# Nineteen Contacts-and-Chemistry Variants of a Minibinder for a Phage Virion Morphogenesis ProteinTarget, phage virion morphogenesis protein from an alphaproteobacterium (possibly one domain of it): MITITVDDDDVISGLHKLSDRLDDMRPVMAEIGEALREASMEAFSDQASPEGAAWRPLSPVTVARRRGTAHRILQDTGVLRQSITRDVDGPRSVVVGSRVEYAATHQFGARKGAFGRTSRGAPIPWGDIPARPFLGVSAEARSEIVDAITDWLGDVT

Starting design, a 66-residue minibinder: QKKSLSELLKEGAEMIETLEKYQEAKKNGKIDEKEDKKLSEKLAKKYDVRIYKEQLAEAIADEILN

Predicted starting complex, target first:
């Protein structure tokens, strides 16, 4: 017999299961945060933003000539890369980022002098620093996140 | 054609309300057997919880990532 009728108890039960899974998503938020952290790790490997925009490359001559904070930012990618954390901070919220002092400058860049001047009056930074974003959502991370949420919501049949 | 999370939550509430009214009518004997089967088939075609789940997951991802 092939007659399809509503199983109203099953549909209502399934909708309640979905609602319950939405109340506290902390375990899947950790998985989402890890996917985003991995996208950021790959940004350093690819020398491109998680969205795929290539960073401005450094030449050996440029590296040899630069000093101070700008030089540290451009050379300390290992420290910044290792500093990336994911912190679940709510039932449907995760934060992926870095507490390293120069992380914001790496992500957004900085204009010449944005941080003031040295004791001798030289601007900090000495010149403009282009953005080299490492935080963001790659296409692969988005796909993994949708899959993780789908799995979290479970079987509703 | 993507639905927002808000739209999907509203649809879910409407599904529950509709099905609860249907259950109440059945328990109180307000629906005869022929009408019950006809209505049950109509609601089964209208509500597909698996599709709703897929749409919900996509909308939640959009909400979290935007």
């Amino acid at each position: 017999m092939i007659t399809i009728t509503v199983d109203d108890d099953d549909v209502i039960s399934g909708l309640h299961k979905l609602s319950d899974r939405l109340d506290d998503m902390r375990p899947v938020m950790a998985e989402i945060g890890e996917a985003l952290r991995e996208a950021s790790m790959e940004a350093f490997s690819d020398q491109a933003s998680p969205e795929g925009a290539a960073w401005r490359p450094l030449s050996p001559v440029t590296v040899a000539r630069r000093r101070g904070t700008a030089h540290r930012i451009l050379q300390d990618t290992g420290v910044l890369r290792q500093s990336i954390t994911r912190d679940v901070d709510g039932p449907r919220s995760v934060v992926v980022g870095s507490r390293v002092e120069y992380a914001a400058t790496h992500q957004f860049g900085a204009r010449k002098g944005a941080f003031g001047r040295t004791s001798r009056g030289a601007p900090i930074p000495w010149g403009d620093i282009p953005a080299r974003p490492f935080l963001g959502v790659s296409a692969e991370a988005r796909s993994e996140i949708v899959d993780a949420i789908t799995d979290w919501l479970g079987d509703v049949t | 054609q993507k639905k927002s999370l808000s739209e999907l939550l509203k649809e879910g509430a409407e599904m529950i309300e509709t099905l609860e009214k249907y259950q109440e009518a059945k328990k109180n004997g307000k629906i005869d057997e022929k009408e019950d089967k006809k209505l049950s088939e109509k609601l089964a075609k209208k509500y597909d919880v698996r599709i709703y789940k897929e749409q919900l997951a996509e909308a939640i991802a959009d909400e979290i990532l935007n």

Every structure, contact and binding outcome described here was computed, and none has been measured.

1. The starting design is the first incumbent. The first variant is Leu43Val/Ala44Arg/Asp62Phe. On the binder's middle helix, Leu43 packs against target Val6, and Ala44 lies against target Ile4, Thr5 and Val6. On the last helix, Asp62 forms a salt bridge with target Arg142. Together the substitutions are predicted to impair binding, and the incumbent stays. None of the three new side chains is placed reliably by the model. One likely factor is that Phe62 has no charge with which to answer Arg142, though the shares of the three changes cannot be separated.

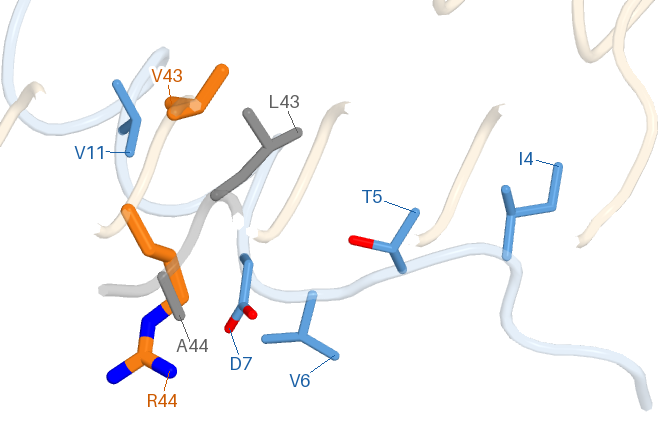
Ala44Arg and Leu43Val beside target residues Ile4, Thr5, Val6, Asp7 and Val11, with the old side chains in gray, the new ones in orange and the target's residues in blue. In every panel, a dashed line is a polar contact in that particular model; the discussion ignores those that don't recur across predictions.

2. The next variant, Tyr52Ser/Lys53Gln, changes neighbors on the last helix. Tyr52 packs on target Leu15 and Leu18. Lys53 lies along target Leu18, Thr150, Leu153, Gly154 and Val156, and its side chain hydrogen-bonds to the backbone of Thr150 and Gly154. The pair is predicted to be severely damaging, so the incumbent is kept. Neither new residue settles into a trustworthy position. Serine is small and polar, and probably cannot replace the broad aromatic surface that Tyr52 offers to two leucines.

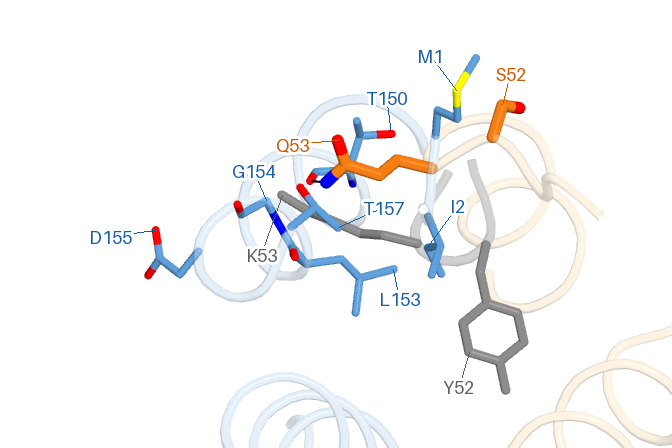
Lys53Gln and Tyr52Ser, with target residues Met1, Ile2, Thr150, Leu153, Gly154, Asp155 and Thr157.

3. Gln23His/Ala44Ile/Val49Ile touches all three helices. Gln23, on the first, hydrogen-bonds to target Asp8 and Asp9; Ala44 packs on Ile4, Thr5 and Val6; Val49, on the last, packs on Val11 and Val156. The variant is predicted to be tolerated, with no clear change, and is not carried forward. Ile49 adds contacts with target Gly14 and Leu15, but His23 only grazes the two aspartates and Ile44 keeps Val6 alone. These gains and losses may roughly cancel.

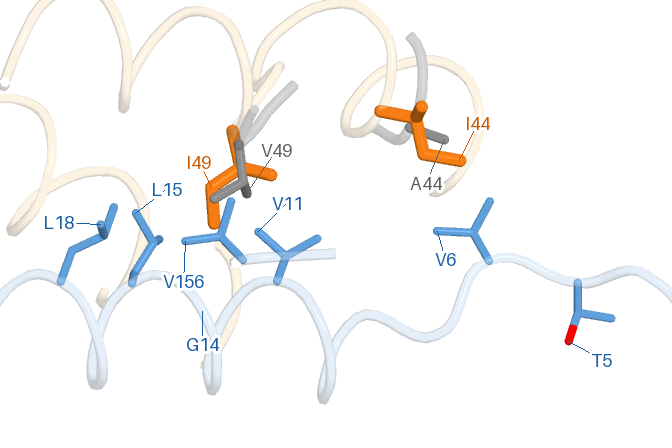
Val49Ile and Ala44Ile, with target residues Thr5, Val6, Val11, Gly14, Leu15, Leu18 and Val156.

4. Leu56Tyr is a single substitution on the last helix, where Leu56 packs on target Leu18 and Leu153. It is predicted to impair binding greatly, and the incumbent remains. The model gives no dependable position for the new side chain. Tyrosine is bulkier than leucine and carries a polar hydroxyl, so a poor fit between the two nonpolar target residues is a reasonable inference.

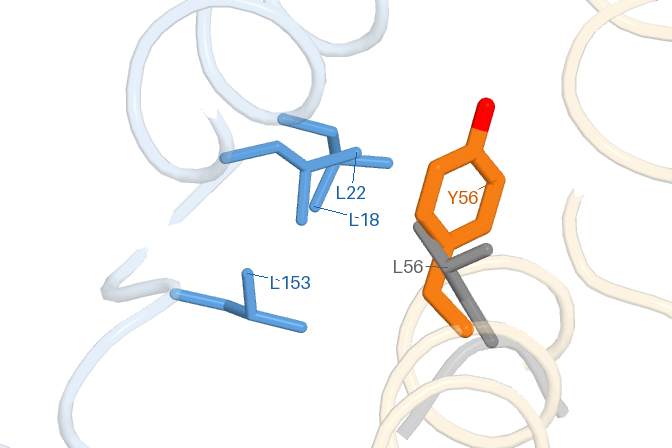
Leu56Tyr, with target residues Leu18, Leu22 and Leu153.

5. Ala13Lys/Arg50Lys places a lysine on the first helix and another on the last. Ala13 has no lasting contact with the target, while Arg50 packs on target Thr157. The variant is predicted to improve binding and becomes the incumbent. Yet neither lysine holds a stable contact, and Lys53 gives up its packing on target Gly154. The contacts therefore do not explain the gain, nor do they show which substitution matters.

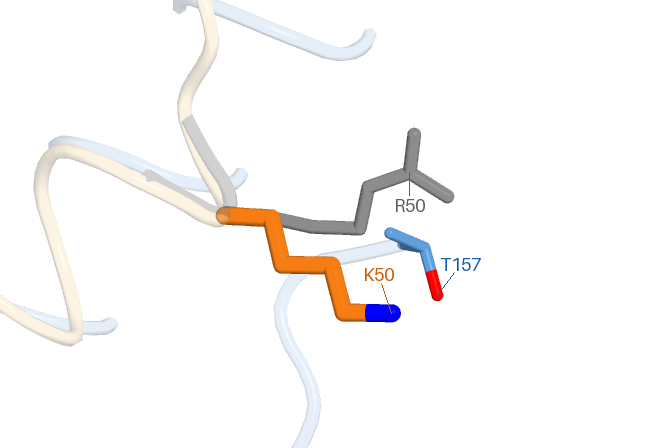
Arg50Lys, with target residue Thr157.

6. Leu43Met tests the middle-helix leucine on its own. Leu43 packs on target Val6. The exchange is predicted to be highly damaging, and the incumbent stands. Met43 still packs on Val6, so the listed contacts offer no reason for so large a loss. Methionine is also nonpolar, but it is longer and more flexible than leucine; whether that matters here is left open.

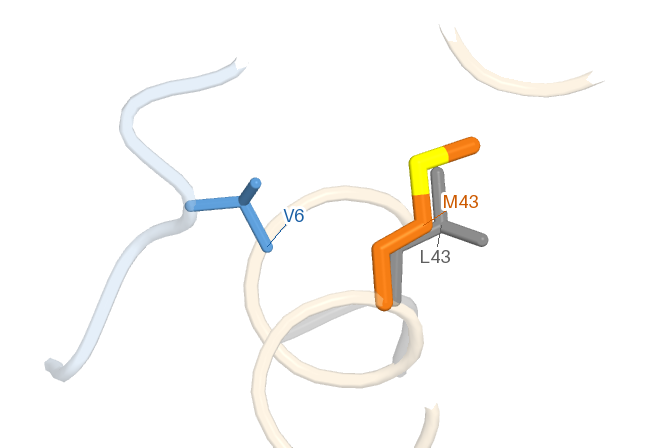
Leu43Met, with target residue Val6.

7. Glu41Ala/Tyr52Ala/Ala57Pro removes two larger side chains and puts a proline in the last helix. Glu41 packs on target Thr3, Tyr52 on Leu15 and Leu18, and Ala57 on Ile149 and Thr150. Binding is predicted to be impaired severely, and the variant is dropped. No new residue has a reliable placement. Proline tends to disrupt the middle of a helix, and alanine offers far less surface than tyrosine; either could contribute, but the combination does not say how much.

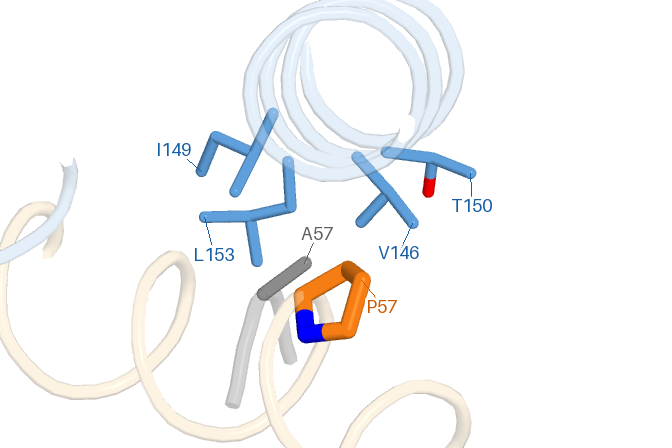
Ala57Pro, with target residues Val146, Ile149, Thr150 and Leu153.

8. In Glu41Leu/Leu65Lys, the middle helix loses a charge and the end of the last helix gains one. Glu41 packs on target Thr3; Leu65 sits against target Leu36, Val137 and Ile145. The predicted effect is strongly damaging, leaving the incumbent unchanged. Both replacements lack a settled position in the model. A charged lysine is probably ill suited to the nonpolar surroundings of Leu65, although Glu41Leu may share the blame.

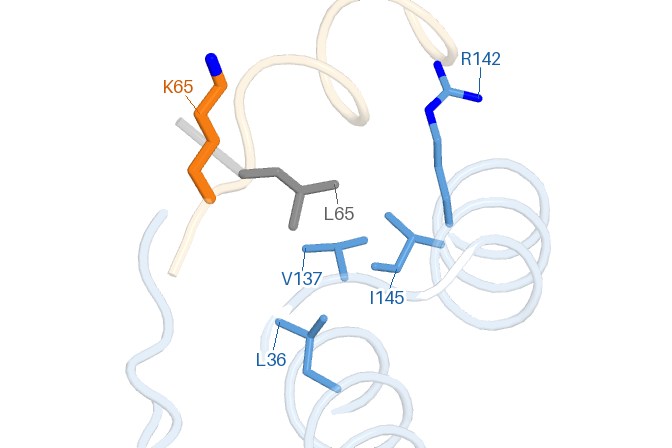
Leu65Lys, with target residues Leu36, Val137, Arg142 and Ile145.

9. Val49Leu lengthens a nonpolar side chain at the start of the last helix. Val49 packs on target Val11 and Val156. The substitution is predicted to be advantageous, and Leu49 is carried forward. It keeps both valine contacts and adds target Gly14 and Leu15. The larger nonpolar surface is the likely reason. Isoleucine reached the same four residues earlier, but in company with two other changes.

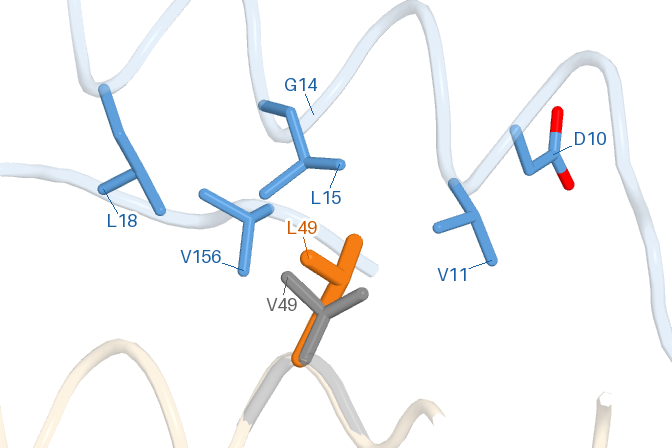
Val49Leu, with target residues Asp10, Val11, Gly14, Leu15, Leu18 and Val156.

10. Gln23Arg/Glu58Asp/Asp62Glu alters three polar positions. Gln23 hydrogen-bonds to target Asp8 and Asp9, while Glu58 and Asp62 both form salt bridges with target Arg142; Glu58 also packs on Val146. The variant is predicted to impair binding, so the incumbent is retained. Arg23 forms salt bridges with both aspartates and Glu62 keeps its bridge, but Asp58 loses the one to Arg142. The shorter acid may simply not reach, a loss that the new charge pairs do not appear to offset.

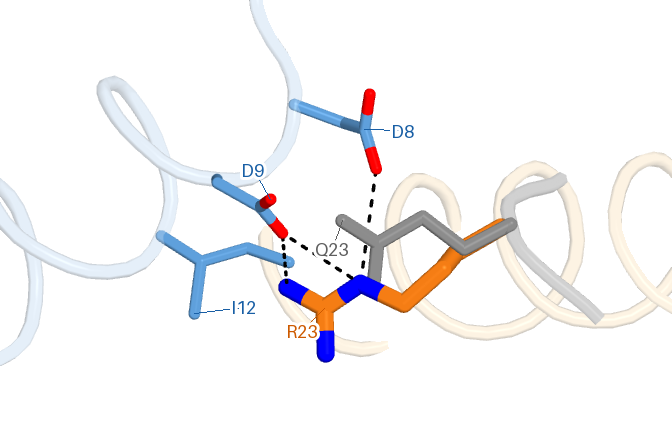
Gln23Arg, with target residues Asp8, Asp9 and Ile12.

11. Leu49Met revisits the start of the last helix, where Leu49 packs on target Val11, Gly14, Leu15 and Val156. The change is predicted to be tolerated, with binding about equal, and the incumbent keeps its leucine. Met49 still packs on Val11, Leu15 and Val156, missing only Gly14. Both side chains are nonpolar and similar in size, which probably accounts for the small difference.

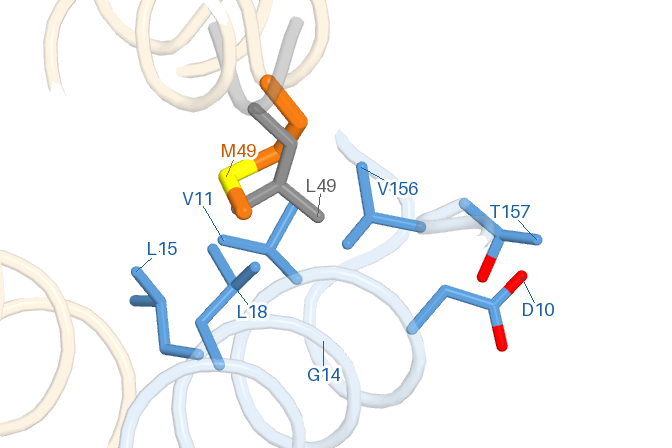
Leu49Met, with target residues Asp10, Val11, Gly14, Leu15, Leu18, Val156 and Thr157.

12. Gly12Gln/Glu20Asp/Tyr47Arg involves two sites on the first helix and one in a loop. Gly12 lies at the edge of target Leu15, Glu20 just reaches Ile12, and Tyr47 has no stable target contact. The trio is predicted to be very damaging and is not adopted. Gln12 gains a side-chain hydrogen bond to the backbone of Leu15, yet Leu19 and Gln23 no longer pack on Asp8, and Ser40 leaves Thr5. Replacing glycine with a bulky polar residue may disturb the fit, but the cause is not isolated.

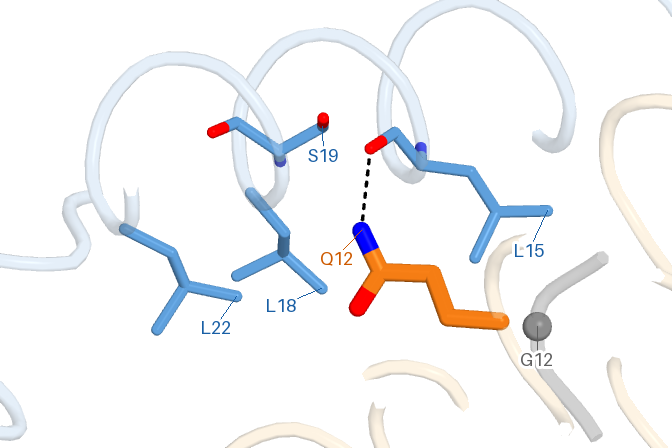
Gly12Gln, with target residues Leu15, Leu18, Ser19 and Leu22.

13. Ala44Met enlarges the small middle-helix residue that packs on target Ile4, Thr5 and Val6. It is predicted to impair binding, and the incumbent continues. Met44 packs instead on target Asp7, Asp8 and Val11. Ser40 loses its packing on Thr5 and its backbone-to-backbone hydrogen bond with Val6, and Leu19 loses Asp8. The likeliest reading is that the long side chain is too large for the space alanine occupies.

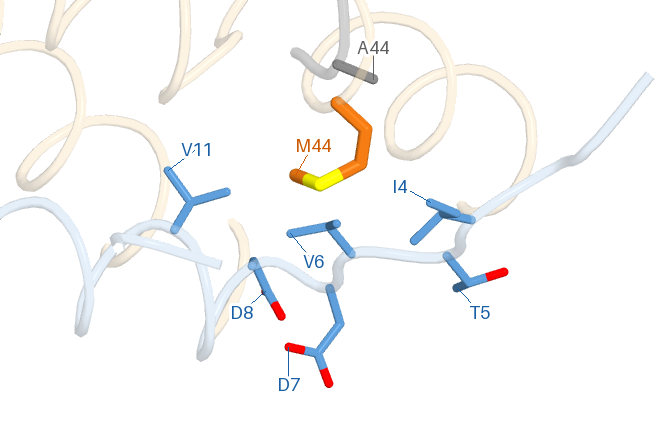
Ala44Met, with target residues Ile4, Thr5, Val6, Asp7, Asp8 and Val11.

14. Gln23Asn/Leu49Pro pairs a shorter amide on the first helix with a proline on the last. Gln23 hydrogen-bonds to target Asp8 and Asp9; Leu49 packs on Val11, Gly14, Leu15 and Val156. The result is predicted to be severely damaging, and the incumbent holds. Asn23 keeps only the bond to Asp9, and Pro49 only the contact with Val156. Proline's smaller nonpolar surface probably contributes, alongside the lost polar contact.

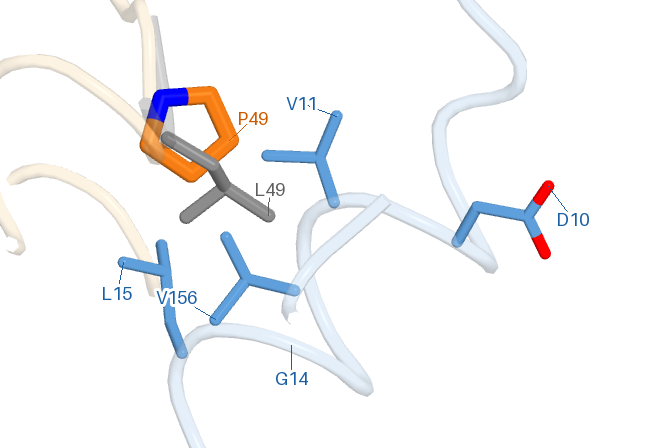
Leu49Pro, with target residues Asp10, Val11, Gly14, Leu15 and Val156.

15. Gln23Asp/Glu41Asp introduces one acid and shortens another. Gln23 bonds to target Asp8 and Asp9, and Glu41 packs on and hydrogen-bonds to target Thr3. The pair is predicted to impair binding heavily and is set aside. Asp23 now places a negative charge near two others, so repulsion is a likely factor. Asp41 leaves Thr3 and only brushes Thr5, which prevents a clean assignment.

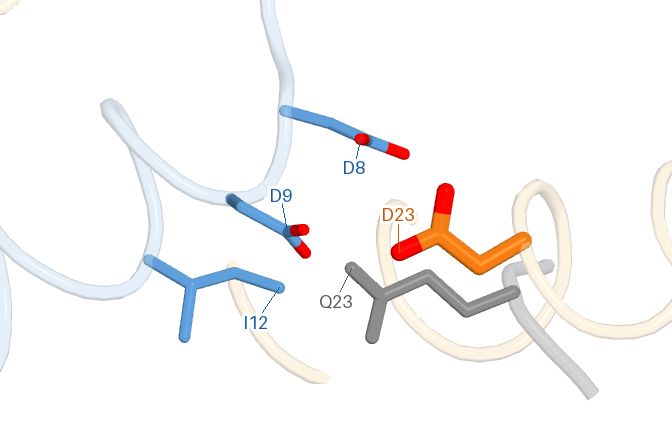
Gln23Asp, with target residues Asp8, Asp9 and Ile12.

16. Glu58Lys/Asp62Glu changes the two last-helix acids that form salt bridges with target Arg142; Glu58 also packs on Val146. The variant is predicted to be damaging, and the incumbent is unchanged. Glu62 preserves its salt bridge, whereas Lys58 loses the other and scarcely meets Val146. Swapping a negative charge for a positive one near an arginine is the probable problem.

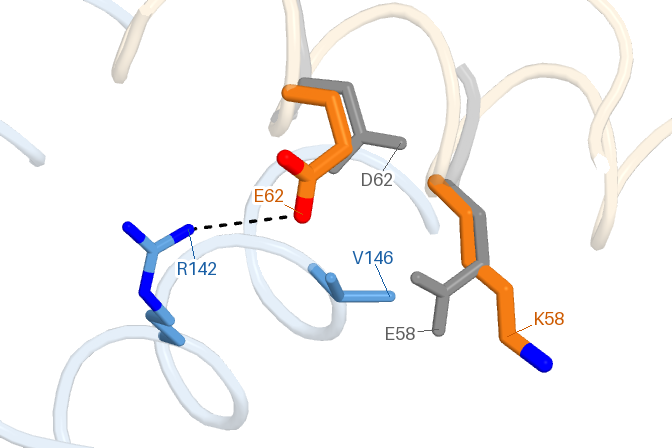
Glu58Lys and Asp62Glu, with target residues Arg142 and Val146.

17. Lys37Arg/Ile51Pro/Leu56Met combines one middle-helix and two last-helix positions. Lys37 and Ile51 have no steady target contact, while Leu56 packs on Leu18 and Leu153. Together they are predicted to improve binding, and all three are carried forward. Met56 packs on Leu18 and Leu22, Leu9 also gains Leu22, and Arg37 just reaches Met1 and Thr3. Flexible, nonpolar methionine may suit this leucine-rich surface, but the benefit belongs to the set.

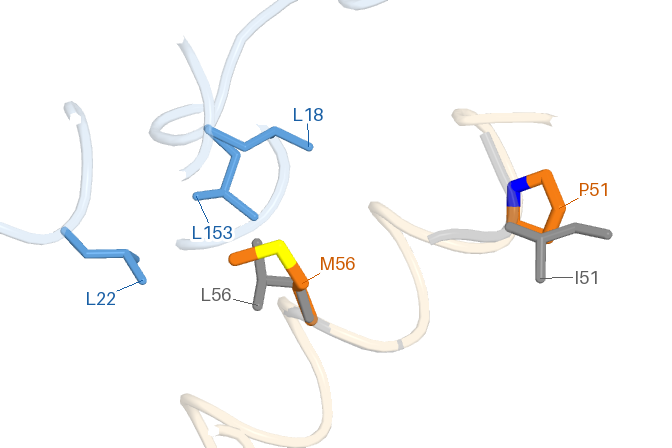
Leu56Met and Ile51Pro, with target residues Leu18, Leu22 and Leu153.

18. Met56Arg returns to that last-helix position, where Met56 packs on target Leu18 and Leu22. The substitution is predicted to be profoundly damaging, and the incumbent keeps methionine. The model cannot place Arg56 with confidence. A positive charge facing leucines, with no acidic partner evident, is a plausible explanation.

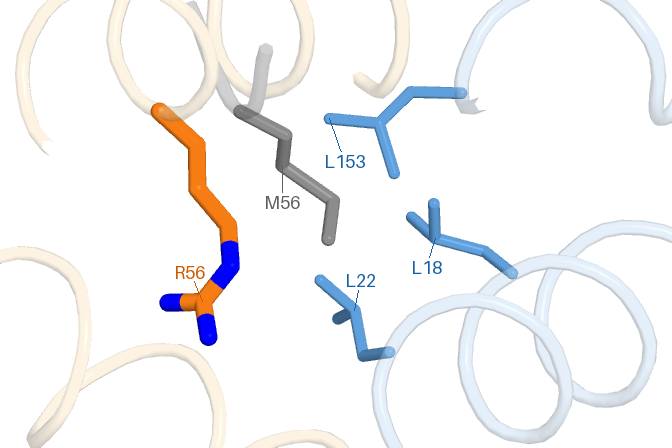
Met56Arg, with target residues Leu18, Leu22 and Leu153.

19. Glu20Met/Leu43Asn makes one first-helix residue nonpolar and one middle-helix residue polar. Glu20 only skims target Ile12; Leu43 packs on Val6. Binding is predicted to be much impaired, and the variant is rejected. Met20 touches Ile12 no more firmly, while Asn43 leaves Val6 for a marginal approach to Asp8. Lys26 also loses its salt bridge with Asp8. Polar asparagine is probably a poor match for Val6, though Glu20Met may contribute.

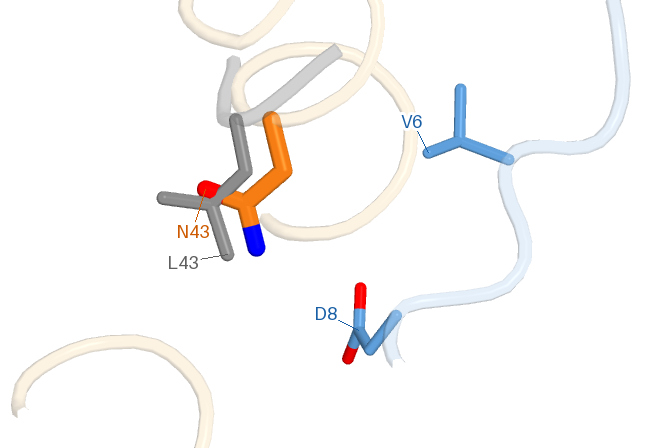
Leu43Asn, with target residues Val6 and Asp8.

The overall best is therefore the variant from paragraph 17, which carries Ala13Lys, Lys37Arg, Val49Leu, Arg50Lys, Ile51Pro and Leu56Met. It is predicted to bind far better than the starting design.

Final design: QKKSLSELLKEGKEMIETLEKYQEAKKNGKIDEKEDRKLSEKLAKKYDLKPYKEQMAEAIADEILN

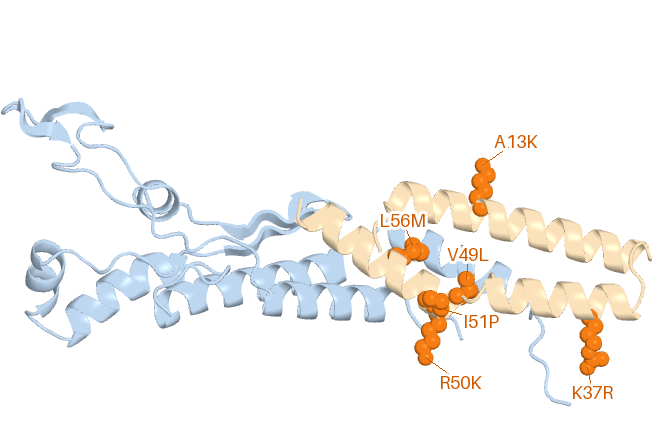
The whole final complex, with the target in pale blue, the binder in pale orange and the side chains that differ from the start shown as orange spheres.

What this target wants from a binder, as far as the predictions show, is a nonpolar core bordered by well-matched charges. On the last helix, position 49 favors a medium-sized nonpolar side chain against target Val11, Leu15 and Val156: leucine improves on valine, and methionine does about as well as leucine. Position 56 favors flexible nonpolar character near Leu18 and Leu22; tyrosine and arginine each fail there alone, while methionine succeeds only as part of a set. Tyr52 and Leu65 also appear worth keeping for their nonpolar contacts, and Lys53 for its hydrogen bonds to the target's backbone, though their replacements were tried only in combinations.

On the middle helix, the predictions favor leucine at 43, where even methionine is costly, and a small residue at 44, where methionine alone is harmful and isoleucine is merely tolerated in a group. Glu41 is best left in place, with the caution that its changes never came alone.

Charge needs matching to place. Near target Asp8 and Asp9, Gln23 and Lys26 serve well; an added acid is best avoided, and arginine at 23 brought no visible benefit in its group. Near Arg142, acids at 58 and 62 are favored, with glutamate the safer choice at 58. Proline calls for care: it accompanies large predicted losses at the contact positions 49 and 57, yet is accepted at 51, which has no steady target contact.